# Designing a minibinder for a pyrophosphokinase surface

The binder covers a patch of strands, a helix end and adjoining loops on 2-amino-4-hydroxy-6-hydroxymethyldihydropteridine pyrophosphokinase, a folate biosynthesis enzyme, here from Alphaproteobacteria. All structures and outcomes below come from computation, and no affinity has been measured.

Target sequence: MAIGTNLPFEGRADGALVDAALERLAVEGLKVLLVSTYRVTEAWPDPADPPFTNAVALLHAGGRSAQGVLDTLLRVERAFGRRRGAPNAPRTLDLDLLDLDGIIVNATGLVLPHPGIARRRFVLEPLGEICPGWIHPVLRLSAADLLGRLSGAV

Starting binder, 65 residues: HPFTEEDWESYEPVTREKIAELLALVRQGRFTAEDREELVLILKMQFGAPQAEEKAASLIRRAAQ

Co-folded model of the target and the binder:
């Protein structure tokens, strides 16, 4: 799962907001096994927007379905002030389900593996940090291999 | 495929700390089937699926001694 924030919520921001989100996920029954180092990335294309704090976490889903996991992530996002579907809605917290046991899902509102993984350095770097043995279920490449394809790095 | 000192040296600090936490439960007699699933998942993410179960069993045996 990927985590991102660039707005404060209830007096917490940046890494403290990420910590609070991870604690709430555990309360909701998604146990956090590993979390990457937190990374600050500049907002793009508009550097006037606040910078993002990003991380990746390894969760134990405990036999929950992909939809059950996604529903939990969406519930936690809402609890942190995120509103989806409204124009200019605040994006206090982004929780993205990246992969669940290599399953391939293509349903309305649920796509696994996450379609953005292979193009997002701010996902691939922390993912490769905590999950060097992870293989993209469609592309059959590691996070390090995918990262190398983006930057020409080996 | 037993768990080795070289495997241990290859981990990030956060990964080593989590593995050590789970293995402390083995020494305390509090290690559950769910804790085993978590350990196997962590090792799958480090080494890939073929070795994870054997490395987990090796670690659990070593911690129980």
């Amino acid at each position: 799962m990927a985590i991102g924030t660039n707005l404060p919520f209830e007096g917490r921001a940046d890494g403290a907001l990420v910590d609070a989100a991870l604690e709430r996920l555990a309360v909701e029954g998604l146990k956090v096994l590993l979390v990457s180092t937190y990374r600050v990335t500049e907002a793009w294309p508009d550097p006037a927007d606040p910078p993002f704090t990003n991380a990746v976490a390894l969760l134990h889903a405990g036999g929950r379905s992909a939809q059950g996991v996604l529903d939990t992530l969406l519930r936690v996002e809402r609890a942190f002030g995120r509103r989806r579907g409204a124009p200019n809605a605040p994006r206090t917290l982004d929780l993205d389900l990246l992969d669940l046991d290599g399953i391939i899902v293509n349903a309305t509102g649920l796509v696994l593996p996450h379609p953005g993984i292979a193009r997002r350095r701010f996902v691939l770097e922390p993912l490769g940090e905590i999950c060097p043995g992870w293989i993209h279920p469609v592309l059959r490449l590691s996070a390090a291999d995918l990262l190398g394809r983006l930057s020409g790095a080996v | 495929h037993p768990f080795t000192e070289e495997d241990w040296e290859s981990y990030e600090p956060v990964t080593r700390e989590k593995i050590a936490e789970l293995l402390a439960l083995v020494r305390q007699g509090r290690f559950t089937a769910e804790d085993r699933e978590e350990l196997v998942l962590i090792l799958k993410m480090q080494f890939g699926a073929p070795q994870a179960e054997e490395k987990a069993a090796s670690l659990i045996r070593r911690a129980a001694q």

The target's Leu33, Leu34, Leu58, Cys131 and Trp134 form a hydrophobic surface, bordered by its Lys31, His60 and Glu129. The binder meets it with helix 3, part of helix 2 and the loop before helix 2. Each mutant changes the working design, meaning the best binder so far.

## Helix 3 and its surroundings

Problem: What happens when helix 3 receives Leu41Ala/Met45Lys?

Solution: Predicted binding is greatly reduced. Binder Leu41 originally rests against target Leu33, Leu58 and His60, and binder Met45 against target Leu58, Cys131 and Trp134. The mutant cannot be placed reliably. Alanine probably leaves a gap while lysine brings charge into a greasy site, though their effects cannot be separated.

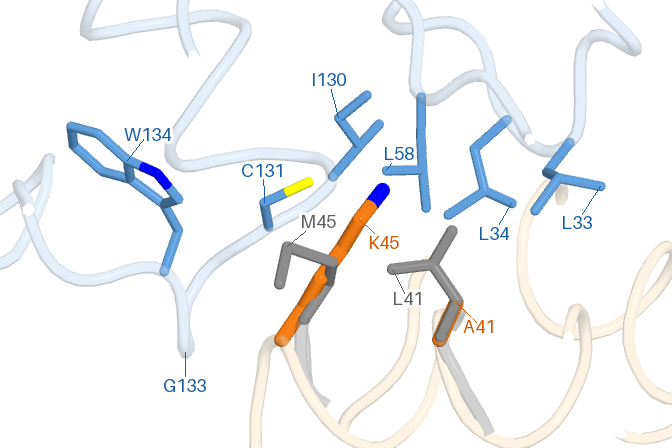
Leu41Ala/Met45Lys is laid onto the earlier pose, with old side chains gray, new ones orange, and target residues, including Leu33, Leu58 and Trp134, blue. Only one of the repeated predictions is pictured each time, with dashes for its possible hydrogen bonds; the text follows the consensus of the predictions, so the two can differ.

Problem: How does Glu12Lys/Lys18Glu/Lys44Tyr fare, spanning the loop and helices 2 and 3?

Solution: It sharply reduces predicted binding. Binder Glu12 starts near target Glu129, and binder Lys18 near target Lys31, so the reversals might seem to relieve repulsion. Yet no convincing complex emerges. Binder Lys18 also leans on target Leu33 and Leu34, packing that glutamate may not supply, while binder Lys44 only grazes the target. The cause remains unresolved.

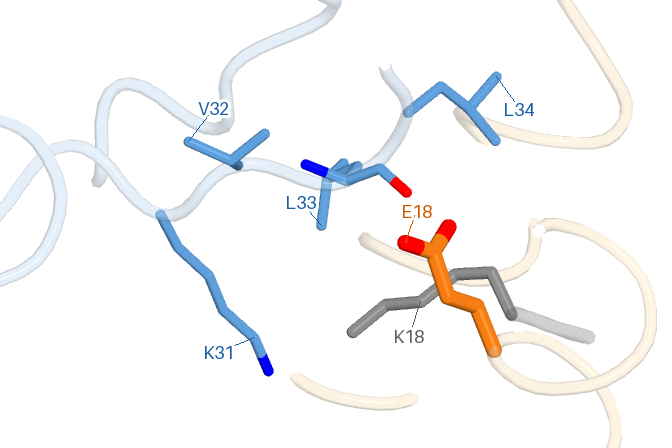
Lys18Glu appears beside target Lys31, Val32, Leu33 and Leu34.

Problem: Does Asp35Ser, in helix 3, make a difference?

Solution: Predicted binding is improved, and this becomes the working design. Neither side chain touches the target consistently, so the contacts do not explain the gain.

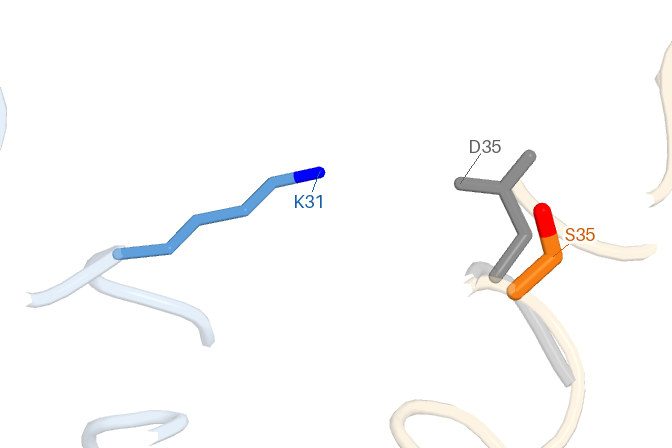
Asp35Ser is shown with target Lys31.

Problem: What follows from shortening a helix 3 side chain with Ile42Val?

Solution: Predicted binding is essentially unchanged. Valine still reaches target Leu33, suggesting that isoleucine's extra carbon is dispensable. Binder Lys18 also ceases to sit near target Lys31, without evident benefit. The working design keeps isoleucine.

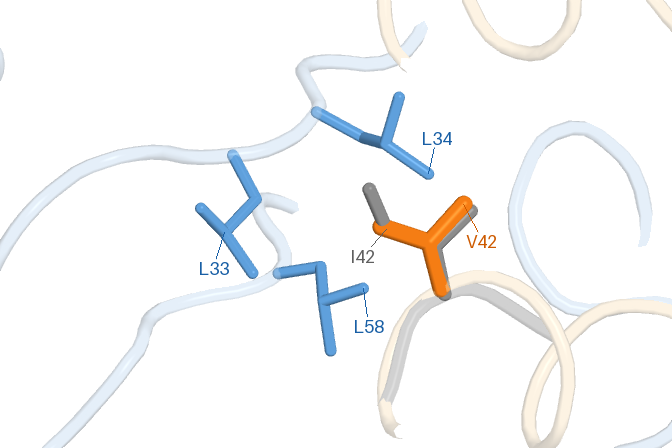
Ile42Val is drawn with target Leu33, Leu34 and Leu58.

## Along the target's strands

Problem: What does the double charge reversal Glu34Arg/Glu38Arg do in helix 3?

Solution: Predicted binding is strongly reduced. Both binder glutamates lie against target His60, and the one at 38 also touches target Leu33 and forms a salt bridge with target Lys31. With arginines, the binder's placement becomes uncertain. Two long, positive side chains near a lysine plausibly cause repulsion or crowding.

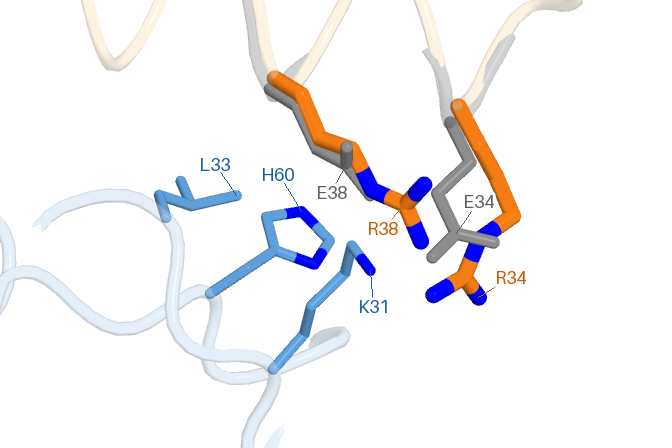
Glu34Arg/Glu38Arg is shown near target Lys31, Leu33 and His60.

Problem: And the pairing Glu38Arg/Leu41Phe, one helical turn apart?

Solution: Again predicted binding is greatly reduced. Both original residues touch target Leu33 and His60, whereas the mutant has no dependable bound arrangement. Arginine may repel target Lys31, and a rigid ring may fit leucine's space poorly, but neither change is tested alone.

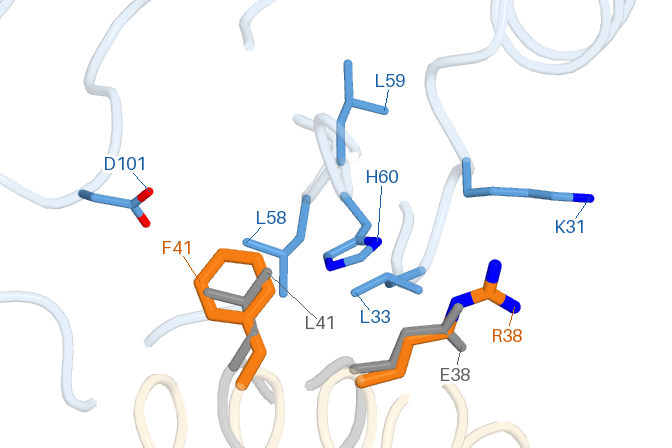
Glu38Arg/Leu41Phe appears with target residues including Lys31, Leu33, Leu58 and His60.

Problem: How does a more hydrophobic helix 3, Glu37Leu/Glu38Trp/Ile42Leu, perform?

Solution: A large reduction in predicted binding follows. The new side chains cannot reproduce binder Glu37's hydrogen bond to target His60 or binder Glu38's salt bridge, and position 42 changes shape beside target Leu33. No trustworthy complex is modelled, so lost polar pairing and tryptophan's bulk remain only candidate explanations.

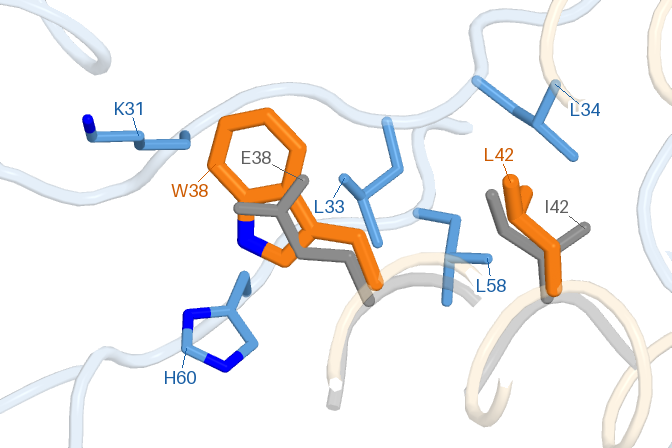
Glu38Trp/Ile42Leu is drawn with target Lys31, Leu33, Leu34, Leu58 and His60.

Problem: What is the effect of Leu41Val alone?

Solution: Predicted binding is reduced. Valine keeps leucine's contacts with target Leu33 and Leu58 but no longer reaches target His60. This position seems to need length as well as hydrophobic character.

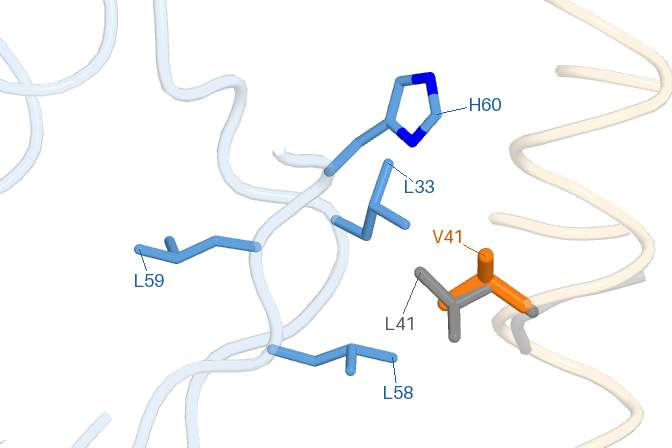
Leu41Val is shown with target Leu33, Leu58, Leu59 and His60.

## The binder's loop and the interface rim

Problem: Does removing a loop charge with Glu12Asn matter?

Solution: Predicted binding stays about level, and the change is not kept. Glutamate presses against the like-charged target Glu129, while asparagine merely brushes target Glu129 and Ile130. Relief from repulsion may be offset by lost packing.

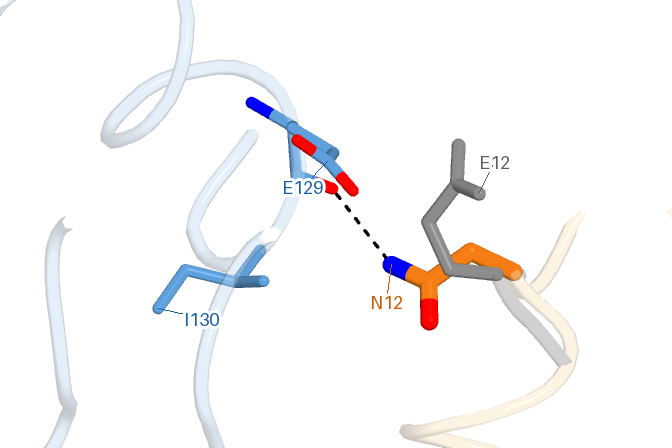
Glu12Asn appears beside target Glu129 and Ile130.

Problem: What does Lys44Tyr, in helix 3, do by itself?

Solution: It reduces predicted binding. Both residues make only glancing contact with target Gly133, leaving the loss unexplained. This change may therefore have contributed to the outcome of Glu12Lys/Lys18Glu/Lys44Tyr.

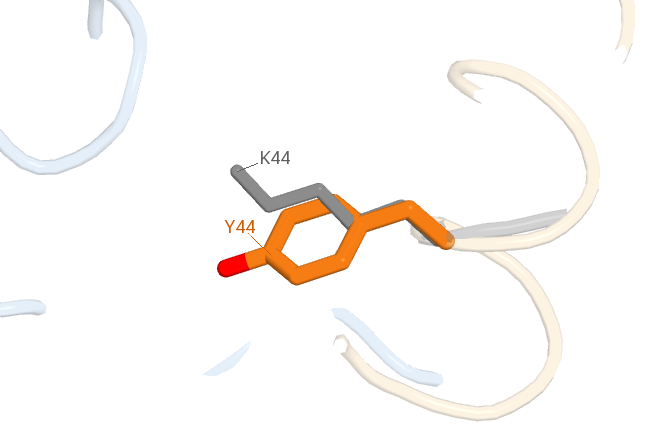
Lys44Tyr is shown with no target residue near enough to draw.

Problem: What comes of Glu12Ile/Thr15Val/Ala57Arg, in the loop, helix 2 and helix 4?

Solution: Predicted binding is improved, and all three changes join Asp35Ser in the working design. Isoleucine lies against target Glu129 and Ile130 without glutamate's charge conflict. Valine keeps threonine's contact with target Leu34, replacing a hydroxyl with a methyl that should suit leucine. Binder position 57 has no persistent contact before or after. The first two changes offer plausible explanations, but the credit belongs to the set.

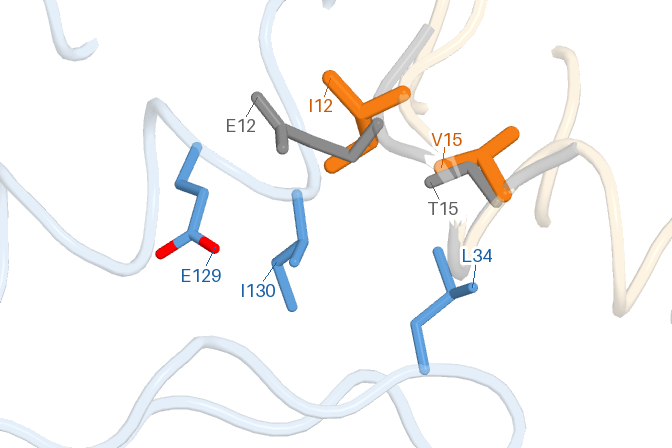
Glu12Ile/Thr15Val is drawn with target Leu34, Glu129 and Ile130.

Problem: How does Val15Gln/Glu38Gln/Gln46Phe, across helices 2 and 3, compare?

Solution: Predicted binding is much reduced. Binder Gln38 retains target Leu33 and His60 but loses target Lys31. Binder Phe46 still touches target Pro132, yet glutamine's hydrogen bond to the target Ile130 backbone disappears, as does a backbone bond to target Gly133. Binder Ile12 also loses target Ile130.

New hydrogen bonds, from binder Gln15 to the target Ile130 backbone and between the backbones of binder Met45 and target Trp134, evidently do not compensate. Phenylalanine's lack of a polar group is one possible cause.

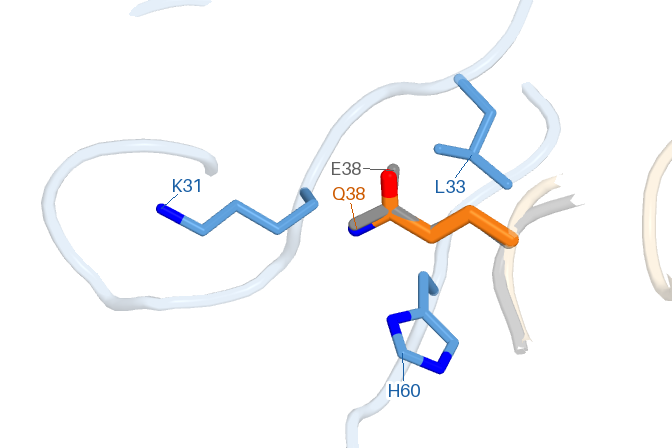
Glu38Gln is shown with target Lys31, Leu33 and His60.

Problem: What happens with the single change Glu38Met?

Solution: Predicted binding is roughly unchanged, so glutamate stays. Methionine covers the same target residues, Lys31, Leu33 and His60, without a salt bridge. Meanwhile binder Leu41 loses target His60, and binder Lys18 is no longer close to target Lys31. The salt bridge appears dispensable, so its absence alone is a poor explanation for the earlier losses.

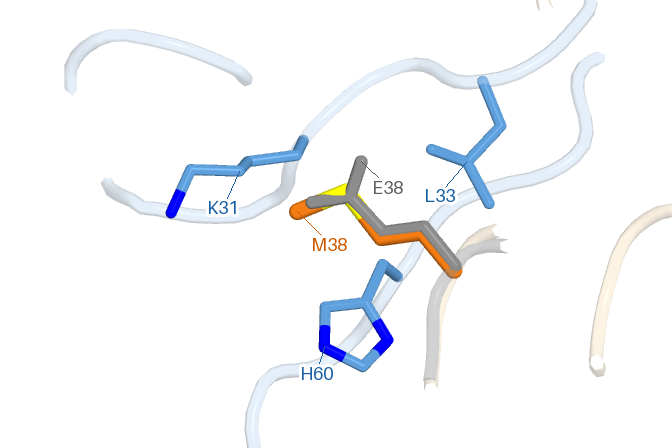
Glu38Met appears with target Lys31, Leu33 and His60.

Problem: What about Tyr11Asn/Glu54Asp, in the loop and helix 4?

Solution: The pair improves predicted binding and enters the working design. Neither position holds a steady contact before or after, and binder Ile12 loses its contact with target Ile130. Nothing in these contacts accounts for the gain.

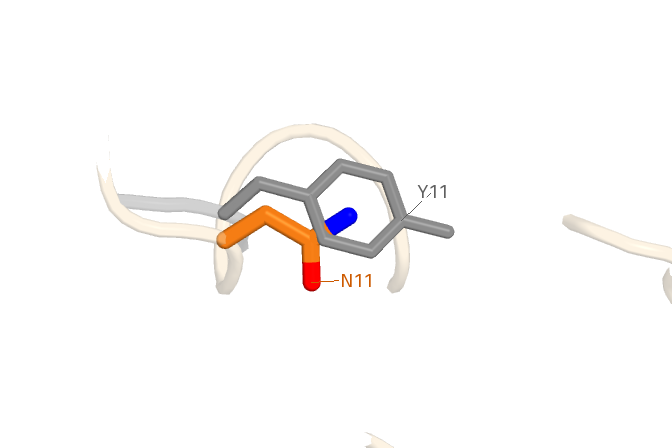
Tyr11Asn is shown without any target residue in drawing range.

## The hydrophobic centre and its borders

Problem: How does Ile12Leu/Met45Ser/Phe47Trp, in the loop and helix 3, turn out?

Solution: Predicted binding is reduced. Binder position 12 still meets target Glu129, and position 47 still skims target Gly133. Serine preserves methionine's contact with target Cys131 and backbone bond to target Gly133, but misses target Leu58 and Trp134. Binder Leu41 also loses target Leu58. Thinner central packing is the likeliest reading.

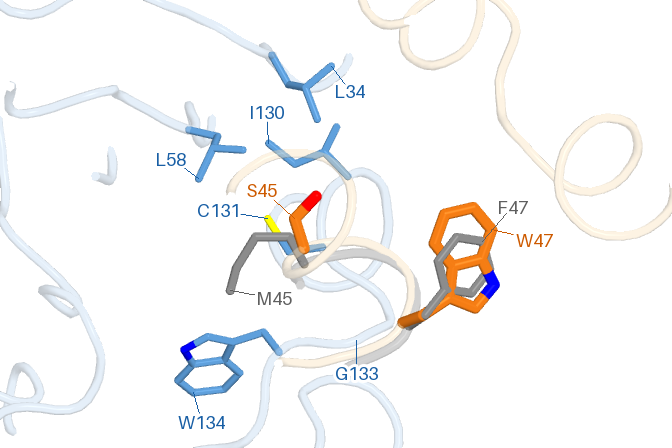
Met45Ser/Phe47Trp is drawn with target residues including Leu58, Cys131, Gly133 and Trp134.

Problem: What if helix 3 instead carries Glu34Asn/Met45Ser?

Solution: Here too, predicted binding is reduced. Serine again misses target Leu58 and Trp134, and binder Leu41 again loses target Leu58. Asparagine scarcely reaches target His60, where glutamate rested, and binder Ile12 leaves target Glu129. The repeated pattern points toward Met45Ser without isolating it.

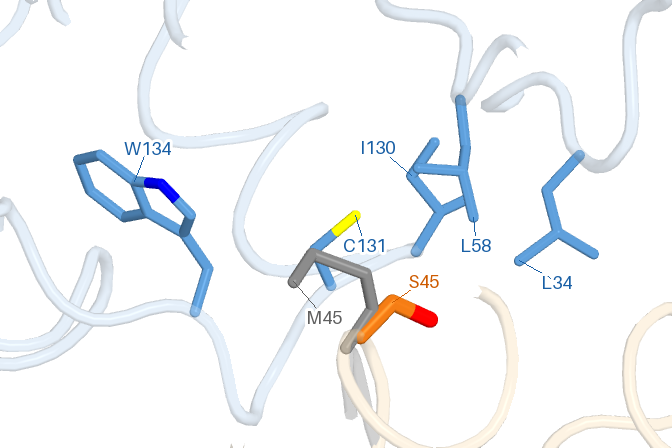
Met45Ser appears with target Leu34, Leu58, Ile130, Cys131 and Trp134.

Problem: What results from Ile12Val/Glu34Phe/Glu38Thr, in the loop and helix 3?

Solution: Predicted binding is heavily reduced. Phenylalanine touches target Lys31 as well as His60, but threonine gives up both and retains only target Leu33. Valine hardly reaches target Glu129, and binder Ile42 loses target Leu33. Threonine branches close to the backbone and may unsettle the helix, although any of the three changes could contribute.

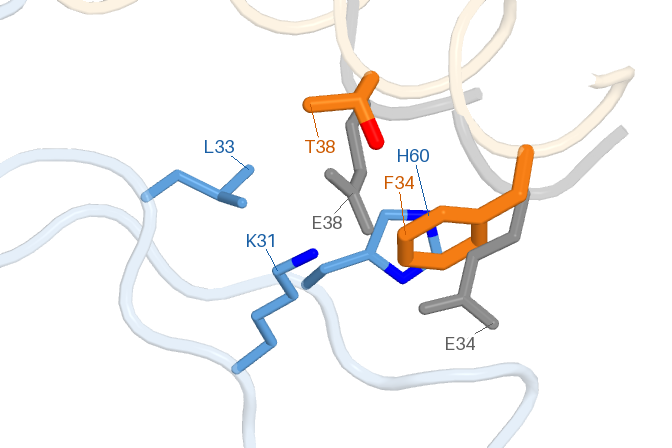
Glu34Phe/Glu38Thr is shown with target Lys31, Leu33 and His60.

Problem: What does Met45Gln, a swap between side chains of similar length, do alone?

Solution: It greatly reduces predicted binding. Glutamine retains the contacts with target Leu58 and Cys131 and the backbone bond to target Gly133, but loses target Trp134. Binder Ile42 gains target Leu34 without rescuing the mutant. Holding a polar amide against hydrophobic residues is probably costly, perhaps more so than placing a short serine there.

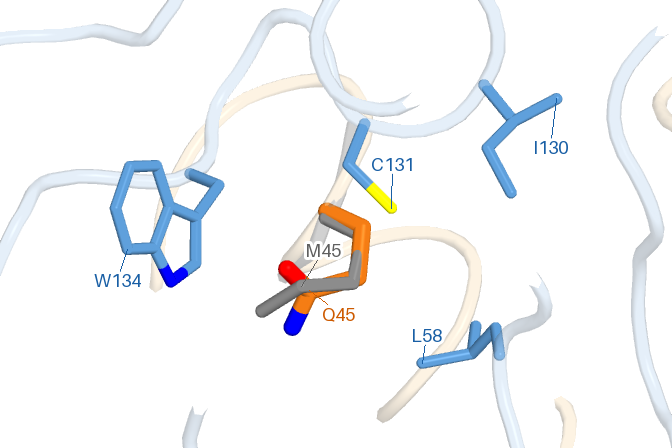
Met45Gln is drawn with target Leu58, Ile130, Cys131 and Trp134.

Problem: How does Glu6Arg/Glu38Ser/Asp54Glu, across helices 1, 3 and 4, fare?

Solution: Predicted binding is about the same, and the changes are not adopted. Binder positions 6 and 54 have no lasting contacts in either form. Serine touches only target Leu33, giving up target Lys31 and His60, and binder Leu41 also loses target His60. Unless the other changes compensate, position 38 tolerates a small residue.

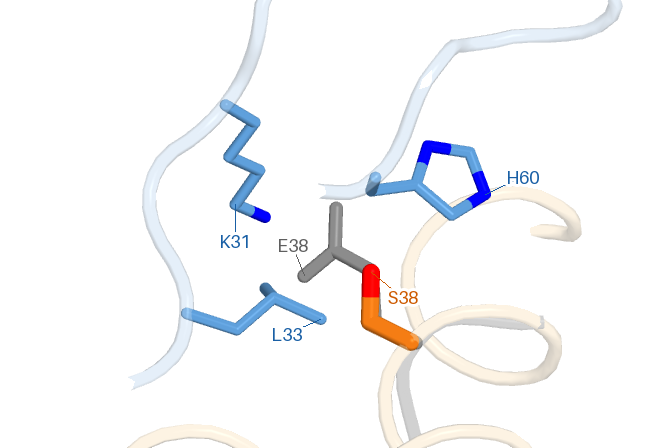
Glu38Ser appears with target Lys31, Leu33 and His60.

## The whole interface

The best design carries Tyr11Asn/Glu12Ile/Thr15Val/Asp35Ser/Glu54Asp/Ala57Arg, and its predicted binding is greatly improved over the start, with a confidently modelled interface.

Final sequence: HPFTEEDWESNIPVVREKIAELLALVRQGRFTAESREELVLILKMQFGAPQAEDKARSLIRRAAQ

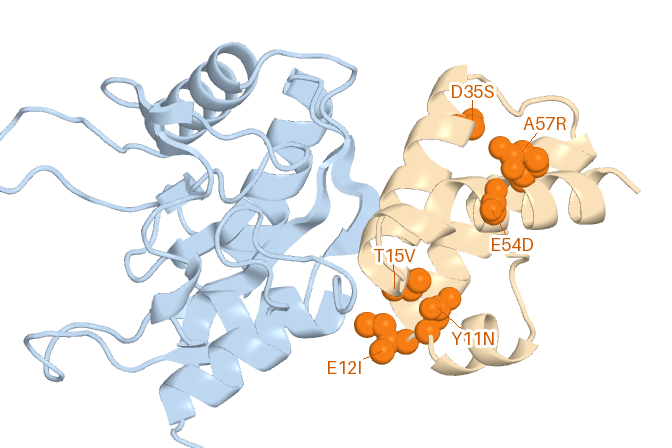
The final complex shows the target in pale blue and the binder in pale orange, with side chains that differ from the start as orange spheres.

The predictions favor a hydrophobic centre on binder helix 3. Methionine at 45 spans target Leu58, Cys131 and Trp134, and every mutant with a polar replacement fares worse. Leucine is preferred to valine at 41, although its contact with target His60 can lapse in other mutants without penalty. Position 42 accepts isoleucine or valine against target Leu33.

Around this centre, the favored binder keeps Glu34 and Glu37 against target His60, Gln46 bonded to the target backbone, and Lys18 over the target's leucines, though none is tested alone. Binder Ile12 and Val15 supply nonpolar contacts with target Glu129 and Leu34, and are favored as a set with Ala57Arg. Asp35Ser and Tyr11Asn/Glu54Asp help for reasons the contacts do not reveal.

Binder position 38 accepts glutamate, methionine and, in one combination, serine, while arginine, tryptophan, glutamine and threonine appear only in combinations that fare much worse. The predictions argue against tyrosine at 44, added positive charge facing target Lys31 and, above all, shrinking Leu41 or making Met45 polar at the binder's centre.